Engineer: The target is a hemerythrin-like domain-containing protein from Bacteroidota: MENQTYNIATLHKEIVEWKELVLLVRDEIAIFEHQLGELLSSPQEMDVMQFAQHFESQFIRHKEVSDELFHDLKIADHNLKVILERNPEMESVEGLDHEELRDRVQTYEKLFNELKGNYRHFLAAALS

The starting binder is a nanobody, numbered sequentially along its chain: EVQLVESGGGLVQAGGSLRLSCVASGITVSDHGMAWYRQPPGNERDWVATIYRSLIMYADSVKGRFTVSRDNAKNTLYLQMNSLEPEDTATYYCWDYKEQIWGQGTLVTVSS

Computed backbone of the complex, before any changes:
């Protein structure tokens, strides 16, 4: 059984931090999309064009995952707020769903860092 | 004329290893984006790995098991395949993104 008791302040702090992470990732993706637009404003070899299309598609998909995750984080934040409204003196809750959410955020961050690394290698290759 | 010639395929037991080669002529491998694709029997070609200078990418199904590399002196692209599984059975092709050409393929059969 992985039902654990969690400190409510800790849960809230983590959810806030995870929402900030998703917003930062979204901002970085917007920067990357702008960089791709600048690169493609001049003629490019076929391999650069195909790689650029790949990254554009990956950024679109990652933004979709970001929006889904952010939505679920908002729901988790709301649910915690409801619990506190009903039980103002409560300091701890059981939260199996929180562990699953933490795992999703960790995977999300790992996959974004991989995408970012690959993209940076692509830019270095394309500009050289 | 640009040519890509794959070799190194064969029959291997599950858990085994093979290294595939793609010898290029008419191009300089280090100057081009190159890839490995595979076509399982009765299926479409699936992307396996890409190398373009420092950019290296793998399909999720092969990450940690396959390694793409090249030897510029031999003008050759490699695919090192470890921990092979029956689902890795396919004809493997190399691909040049710039020239938009395929090699003839080399068959890999992984038996259980």
């Amino acid at each position: 059984m992985e039902n654990q008791t969690y400190n409510i302040a800790t849960l809230h702090k983590e959810i806030v931090e995870w929402k900030e992470l998703v917003l930062l990732v979204r901002d970085e993706i917007a920067i990357f999309e702008h960089q791709l637009g600048e690169l493609l404003s001049s003629p490019q070899e076929m391999d650069v064009m195909q790689f650029a299309q790949h990254f554009e598609s990956q950024f679109i998909r990652h933004k979709e995952v970001s929006d889904e995750l952010f939505h679920d984080l908002k729901i988790a934040d709301h649910n915690l707020k409801v619990i506190l409204e009903r039980n103002p003196e409560m300091e701890s809750v059981e939260g199996l769903d929180h562990e699953e959410l933490r795992d999703r955020v960790q995977t999300y961050e790992k996959l974004f860092n991989e995408l970012k690394g690959n993209y940076r290698h692509f830019l270095a290759a394309a500009l050289s | 004329e640009v040519q890509l010639v794959e070799s190194g395929g064969g029959l291997v037991q599950a858990g085994g290893s093979l290294r595939l080669s793609c010898v290029a002529s008419g191009i300089t491998v280090s100057d081009h984006g190159m890839a490995w694709y595979r076509q399982p029997p009765g299926n479409e070609r699936d992307w396996v790995a890409t190398i373009y200078r420092s950019l290296i990418m793998y399909a999720d199904s092969v990450k940690g098991r396959f390694t793409v590399s090249r030897d510029n002196a031999k003008n050759t692209l490699y695919l090192q395949m470890n921990s092979l599984e029956p689902e890795d059975t396919a004809t493997y092709y190399c691909w040049d993104y710039k020239e938009q050409i395929w090699g003839q393929g080399t068959l890999v059969t992984v038996s259980s």

How does it sit?

Analyst: On a mostly helical surface. All structures and outcomes here are computed predictions, not measurements. In the binder's CDR2, Thr50 and Tyr52 rest on target Phe51, while Arg53, Ser54, Leu55 and Met57 cover the target's Asn118 to Ser128 stretch. CDR3's Tyr97 lies against target Asp47 and Phe51, and Gln100 hydrogen-bonds to target Gln50. The backbone of CDR1's Gly33 bonds to target Asp47, and framework Lys63 pairs with target Glu114.

Engineer: What does Arg53 to Lys do in CDR2?

Analyst: That mutant is far superior by the score and becomes the working design. Arginine touches target Ala125 and hydrogen-bonds to Ser128. Lysine keeps both contacts and adds a bond to the Ala125 backbone, so its compact amine may fit this helix end better. Binder Tyr52 also gains target Val48, and binder Lys98 reaches Asp47.

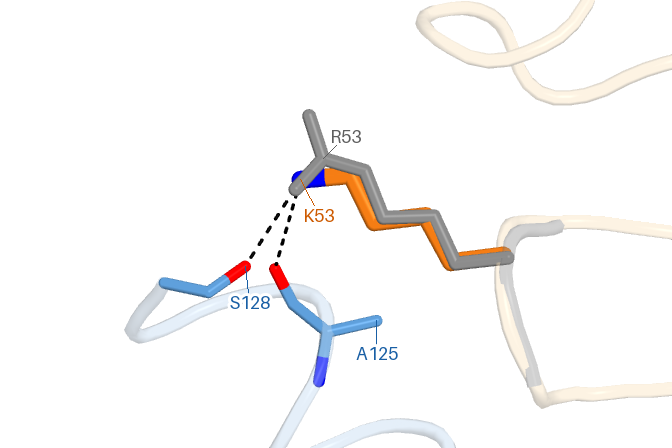
Arg53 to Lys beside target Ala125 and Ser128, with the old side chain gray, the new one orange and the target blue. In every panel, a dashed line is a polar contact in that particular model; the text counts only contacts that most of the models share.

Engineer: And Tyr97 to Lys in CDR3?

Analyst: By the score, it is far inferior. Tyrosine lies against target Asp47 and Phe51, whereas the mutant has no reliable placement. Lysine could complement the acid, but probably cannot replace the ring's broad packing surface.

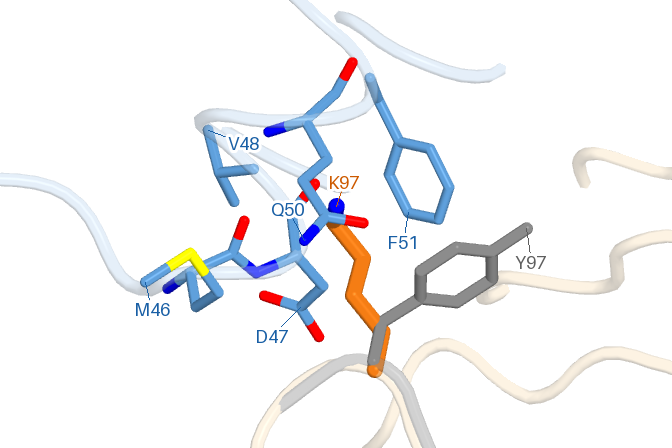
Tyr97 to Lys, overlaid on the earlier pose near target Asp47 and Phe51.

Engineer: What about Gly33 to Phe in CDR1?

Analyst: Far inferior by the score, with no dependable pose. Glycine bonds to target Asp47 through its backbone, and a bulky ring may obstruct that close approach.

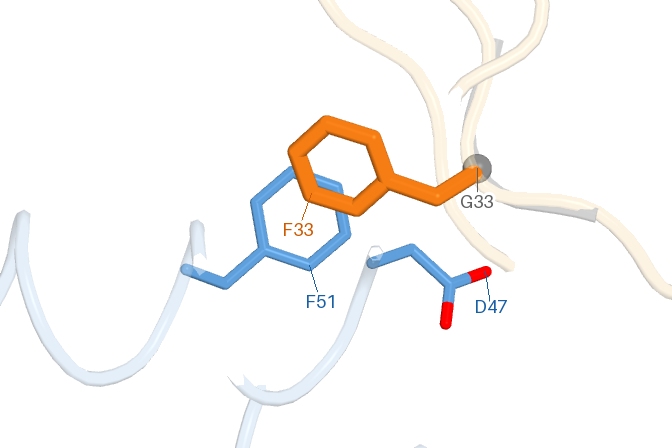
Gly33 to Phe, overlaid near target Asp47 and Phe51.

Engineer: Leu55 to Pro in CDR2?

Analyst: The score marks it as far inferior. In the working design, leucine nestles among target Phe55, Asn118, His121 and Phe122. With proline, the binder's position becomes uncertain, perhaps because proline reaches less far and constrains the loop.

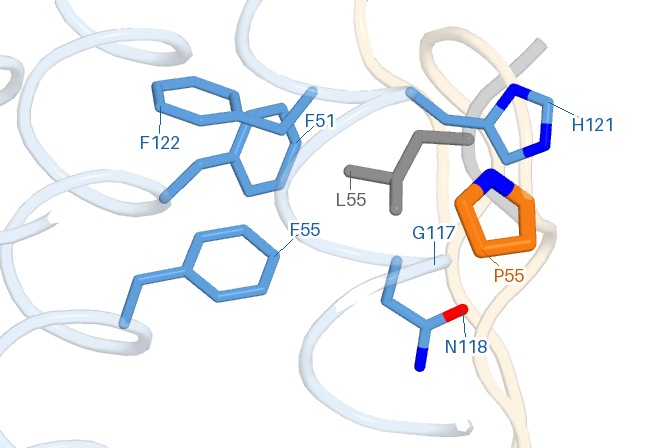
Leu55 to Pro, overlaid near target Phe55, Asn118, His121 and Phe122.

Engineer: How does Tyr52 to Ser fare?

Analyst: It is far inferior by the score. This CDR2 ring spans target Val48, Phe51 and Ala125, bridging two helices. Serine is presumably too small to cover that nonpolar patch, and no convincing complex emerges.

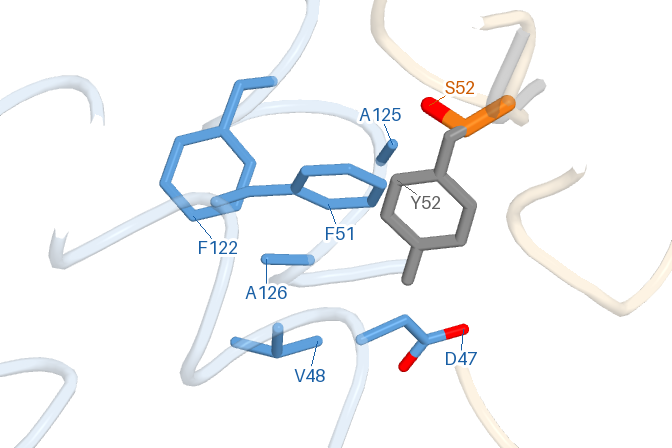
Tyr52 to Ser, overlaid near target Val48, Phe51 and Ala125.

Engineer: And Leu55 to Ile?

Analyst: That mutant is far inferior by the score and lacks a trustworthy pose. Isoleucine matches leucine's size and greasiness but branches nearer the backbone. The site beside target His121 and Phe122 thus seems to select for shape.

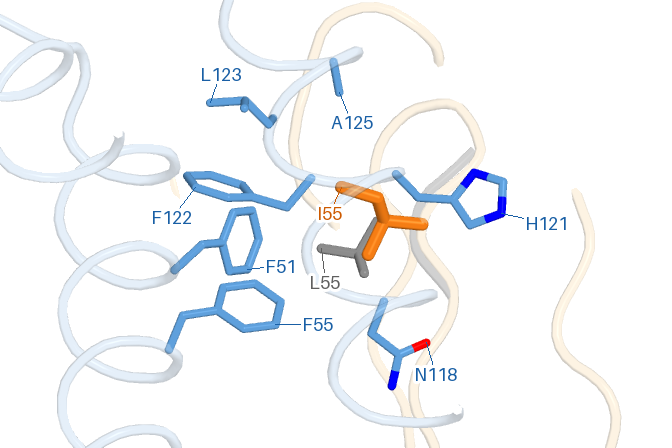
Leu55 to Ile, overlaid near target Phe55, His121 and Phe122.

Engineer: What happens with Ser54 to Gln in CDR2?

Analyst: It is superior by the score, so the working design now carries Lys53 and Gln54. Serine touches and hydrogen-bonds to target His121. Glutamine gives up the bond but lies across both His121 and Ala125, suggesting that wider coverage outweighs the loss.

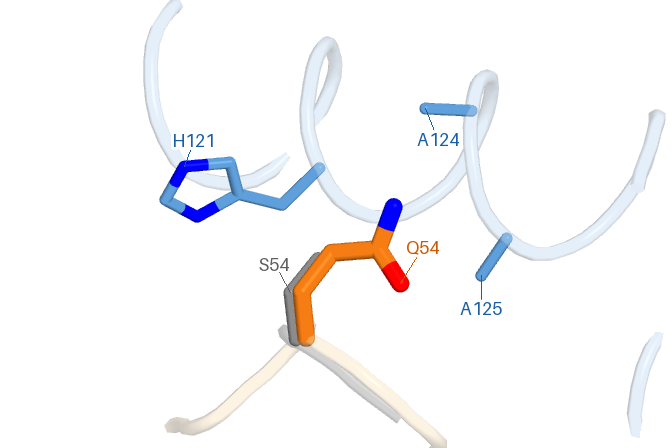
Ser54 to Gln beside target His121, Ala124 and Ala125.

Engineer: Met57 to Gly, also in CDR2?

Analyst: By the score, far inferior. Methionine leans on target His54 and Asn118. Glycine removes that side chain and may loosen the loop, which could explain why the docking becomes unreliable.

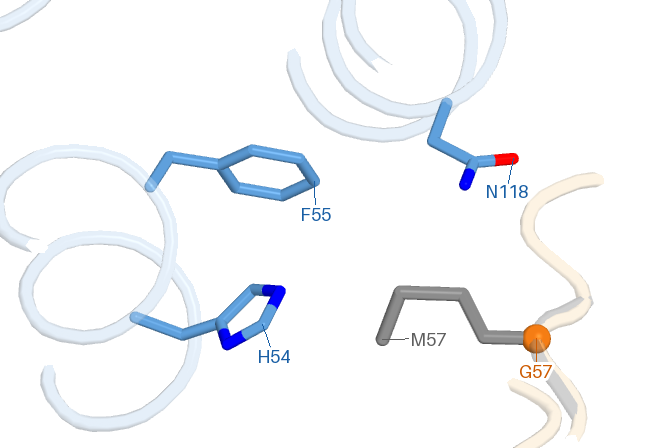
Met57 to Gly, overlaid near target His54 and Asn118.

Engineer: What about Tyr97 to Trp together with Lys98 to Asn?

Analyst: The pair is far inferior by the score, leaving the pose unresolved. In the working design's CDR3, Tyr97 meets target Asp47 and Phe51, and Lys98 lies against Glu45 and Asp47. A larger ring may crowd the site, and asparagine removes a positive charge beside two acids, but the effects cannot be separated.

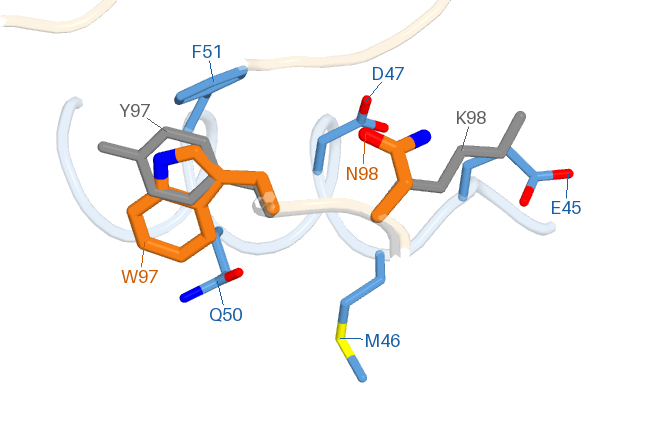
Tyr97 to Trp and Lys98 to Asn, overlaid near target Glu45, Asp47 and Phe51.

Engineer: And Leu55 to Ile, now with Gln54 beside it?

Analyst: It is again far inferior by the score. Leucine still contacts the same four target residues, and isoleucine still yields no credible placement, so the new neighbor does not appear to relax the shape requirement.

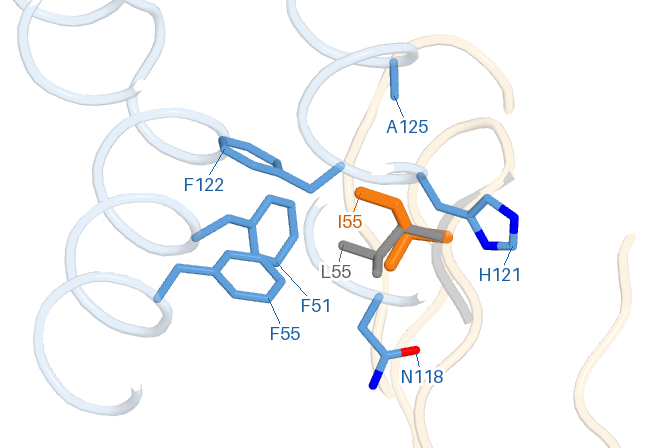
Leu55 to Ile, overlaid near target Asn118, His121 and Phe122.

Engineer: Tyr52 to Thr with Gln54 to Phe?

Analyst: This combination is far inferior by the score, and its binding mode is unclear. It replaces the ring on target Val48, Phe51 and Ala125, and the glutamine on His121 and Ala125. Losing the ring could suffice, as with serine, so Phe54 cannot be judged separately.

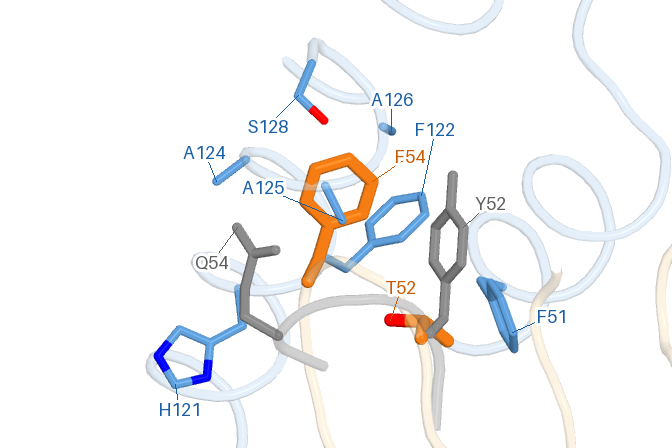
Tyr52 to Thr and Gln54 to Phe, overlaid near target Phe51, His121 and Ala125.

Engineer: How about Leu55 to Tyr with Tyr97 to Gly?

Analyst: The score rates it far inferior, and no firm pose is predicted. Tyrosine may be too large for leucine's site by target Phe122, while glycine has no side chain to lay on Asp47 and Phe51. Either could be responsible.

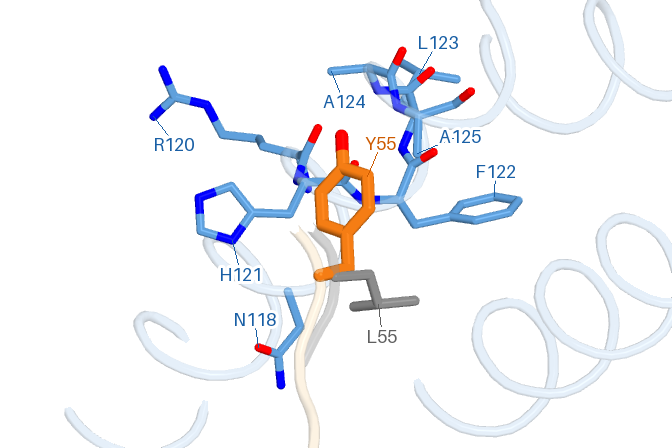
Leu55 to Tyr, overlaid near target Asn118, His121 and Phe122.

Engineer: Lys53 to Ile?

Analyst: Far inferior by the score. The binder adopts a different pose, with its isoleucine touching target Gln53. Isoleucine's side chain cannot make lysine's hydrogen bonds to target Ala125 and Ser128, which likely help hold the original orientation.

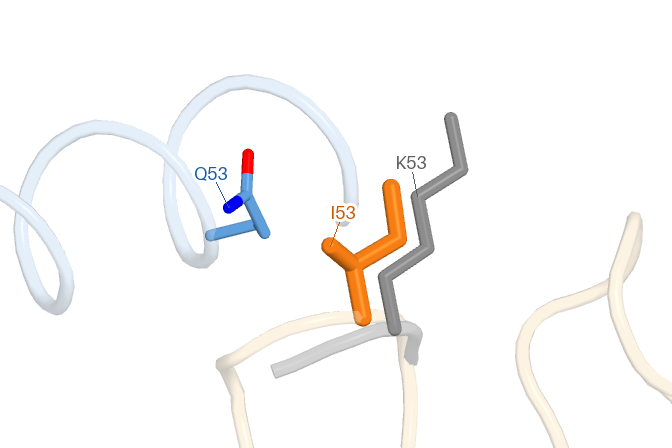
Lys53 to Ile near target Gln53, with the old binder laid onto the new pose.

Engineer: Gly33 to Glu with Tyr97 to Trp?

Analyst: Together they are far inferior by the score, with no settled placement. Both original residues contact target Asp47. Glutamate would bring bulk and like charge near it, and tryptophan may not fit tyrosine's space, though neither edit is isolated.

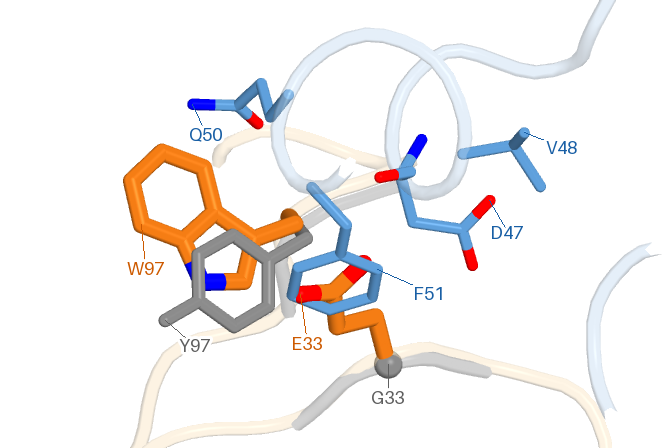
Gly33 to Glu and Tyr97 to Trp, overlaid near target Asp47 and Phe51.

Engineer: What does Thr50 to Arg do alongside Lys98 to Arg?

Analyst: It is about level by the score, so the working design stays. Binder Arg50 keeps threonine's contact with target Phe51 and hydrogen-bonds to target His54. Arg98 keeps lysine's contacts with Glu45 and Asp47, adding a salt bridge to Asp47. Binder Tyr52, Met57 and Tyr97 gain packing too. However, binder Lys53 loses its bond to Ser128, and Gln54 leaves His121 and Ala125, so gains and losses may cancel.

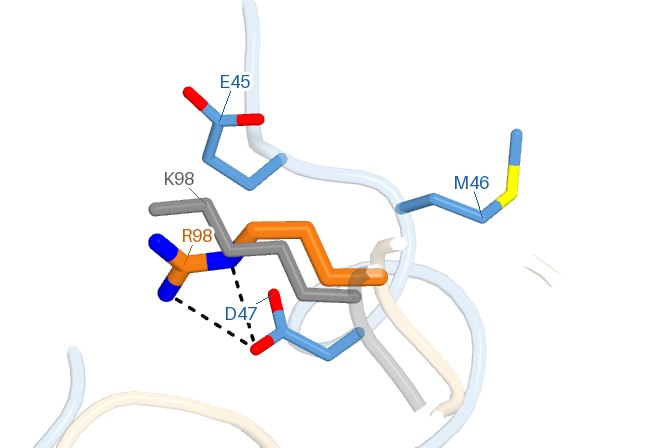
Lys98 to Arg beside target Glu45, Met46 and Asp47.

Engineer: And Thr50 to Leu with Lys98 to Arg?

Analyst: This mutant is superior by the score, and both edits are kept. Arg98 again forms the salt bridge to target Asp47, while binder Gln54 holds its contacts and adds Ala124. Leu50 only grazes target Phe51, where threonine packs, so its own contacts explain little. Leucine seems to suit the position better than arginine, perhaps by leaving CDR2 undisturbed, but neither edit is tested alone.

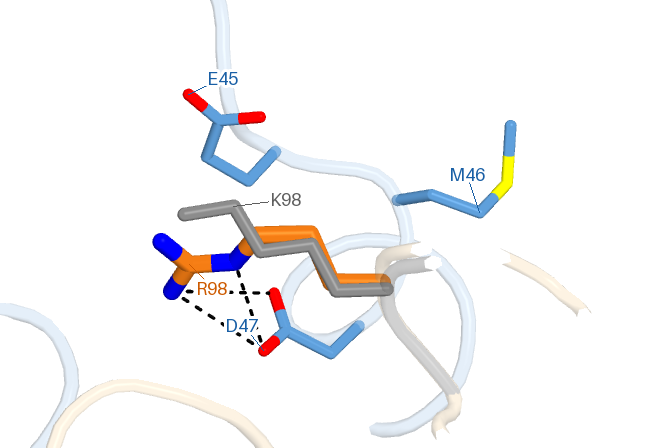
Lys98 to Arg near the target's Glu45 and Asp47.

Engineer: Where does that leave the design?

Analyst: The overall best carries Leu50, Lys53, Gln54 and Arg98. It is far superior to the start by the score, with a confidently predicted interface.

Its sequence is: EVQLVESGGGLVQAGGSLRLSCVASGITVSDHGMAWYRQPPGNERDWVALIYKQLIMYADSVKGRFTVSRDNAKNTLYLQMNSLEPEDTATYYCWDYREQIWGQGTLVTVSS

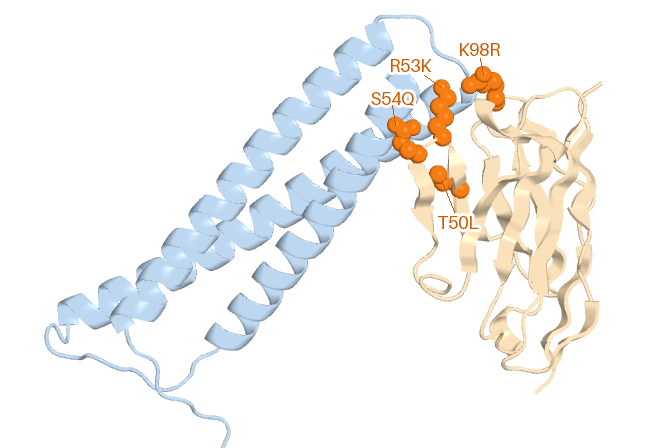
The final complex, with the target pale blue, the binder pale orange and the changed side chains as orange spheres.

Engineer: What does this target want from a binder?

Analyst: The predictions favor a closely fitted nonpolar center: binder Tyr52 and Tyr97 against target Phe51, Leu55 beside His121 and Phe122, and Met57 on Asn118. Around it, they favor Lys53 bonding to target Ala125 and Ser128, Gln54 lying along His121 to Ala125, and Gly33 leaving room at Asp47. Arg98 beside the target's acidic Glu45 and Asp47 is favored in combination with Leu50. They argue against losing either tyrosine ring, reshaping Leu55 even to isoleucine, stripping Met57's side chain, adding bulk at binder position 33, or making position 53 nonpolar.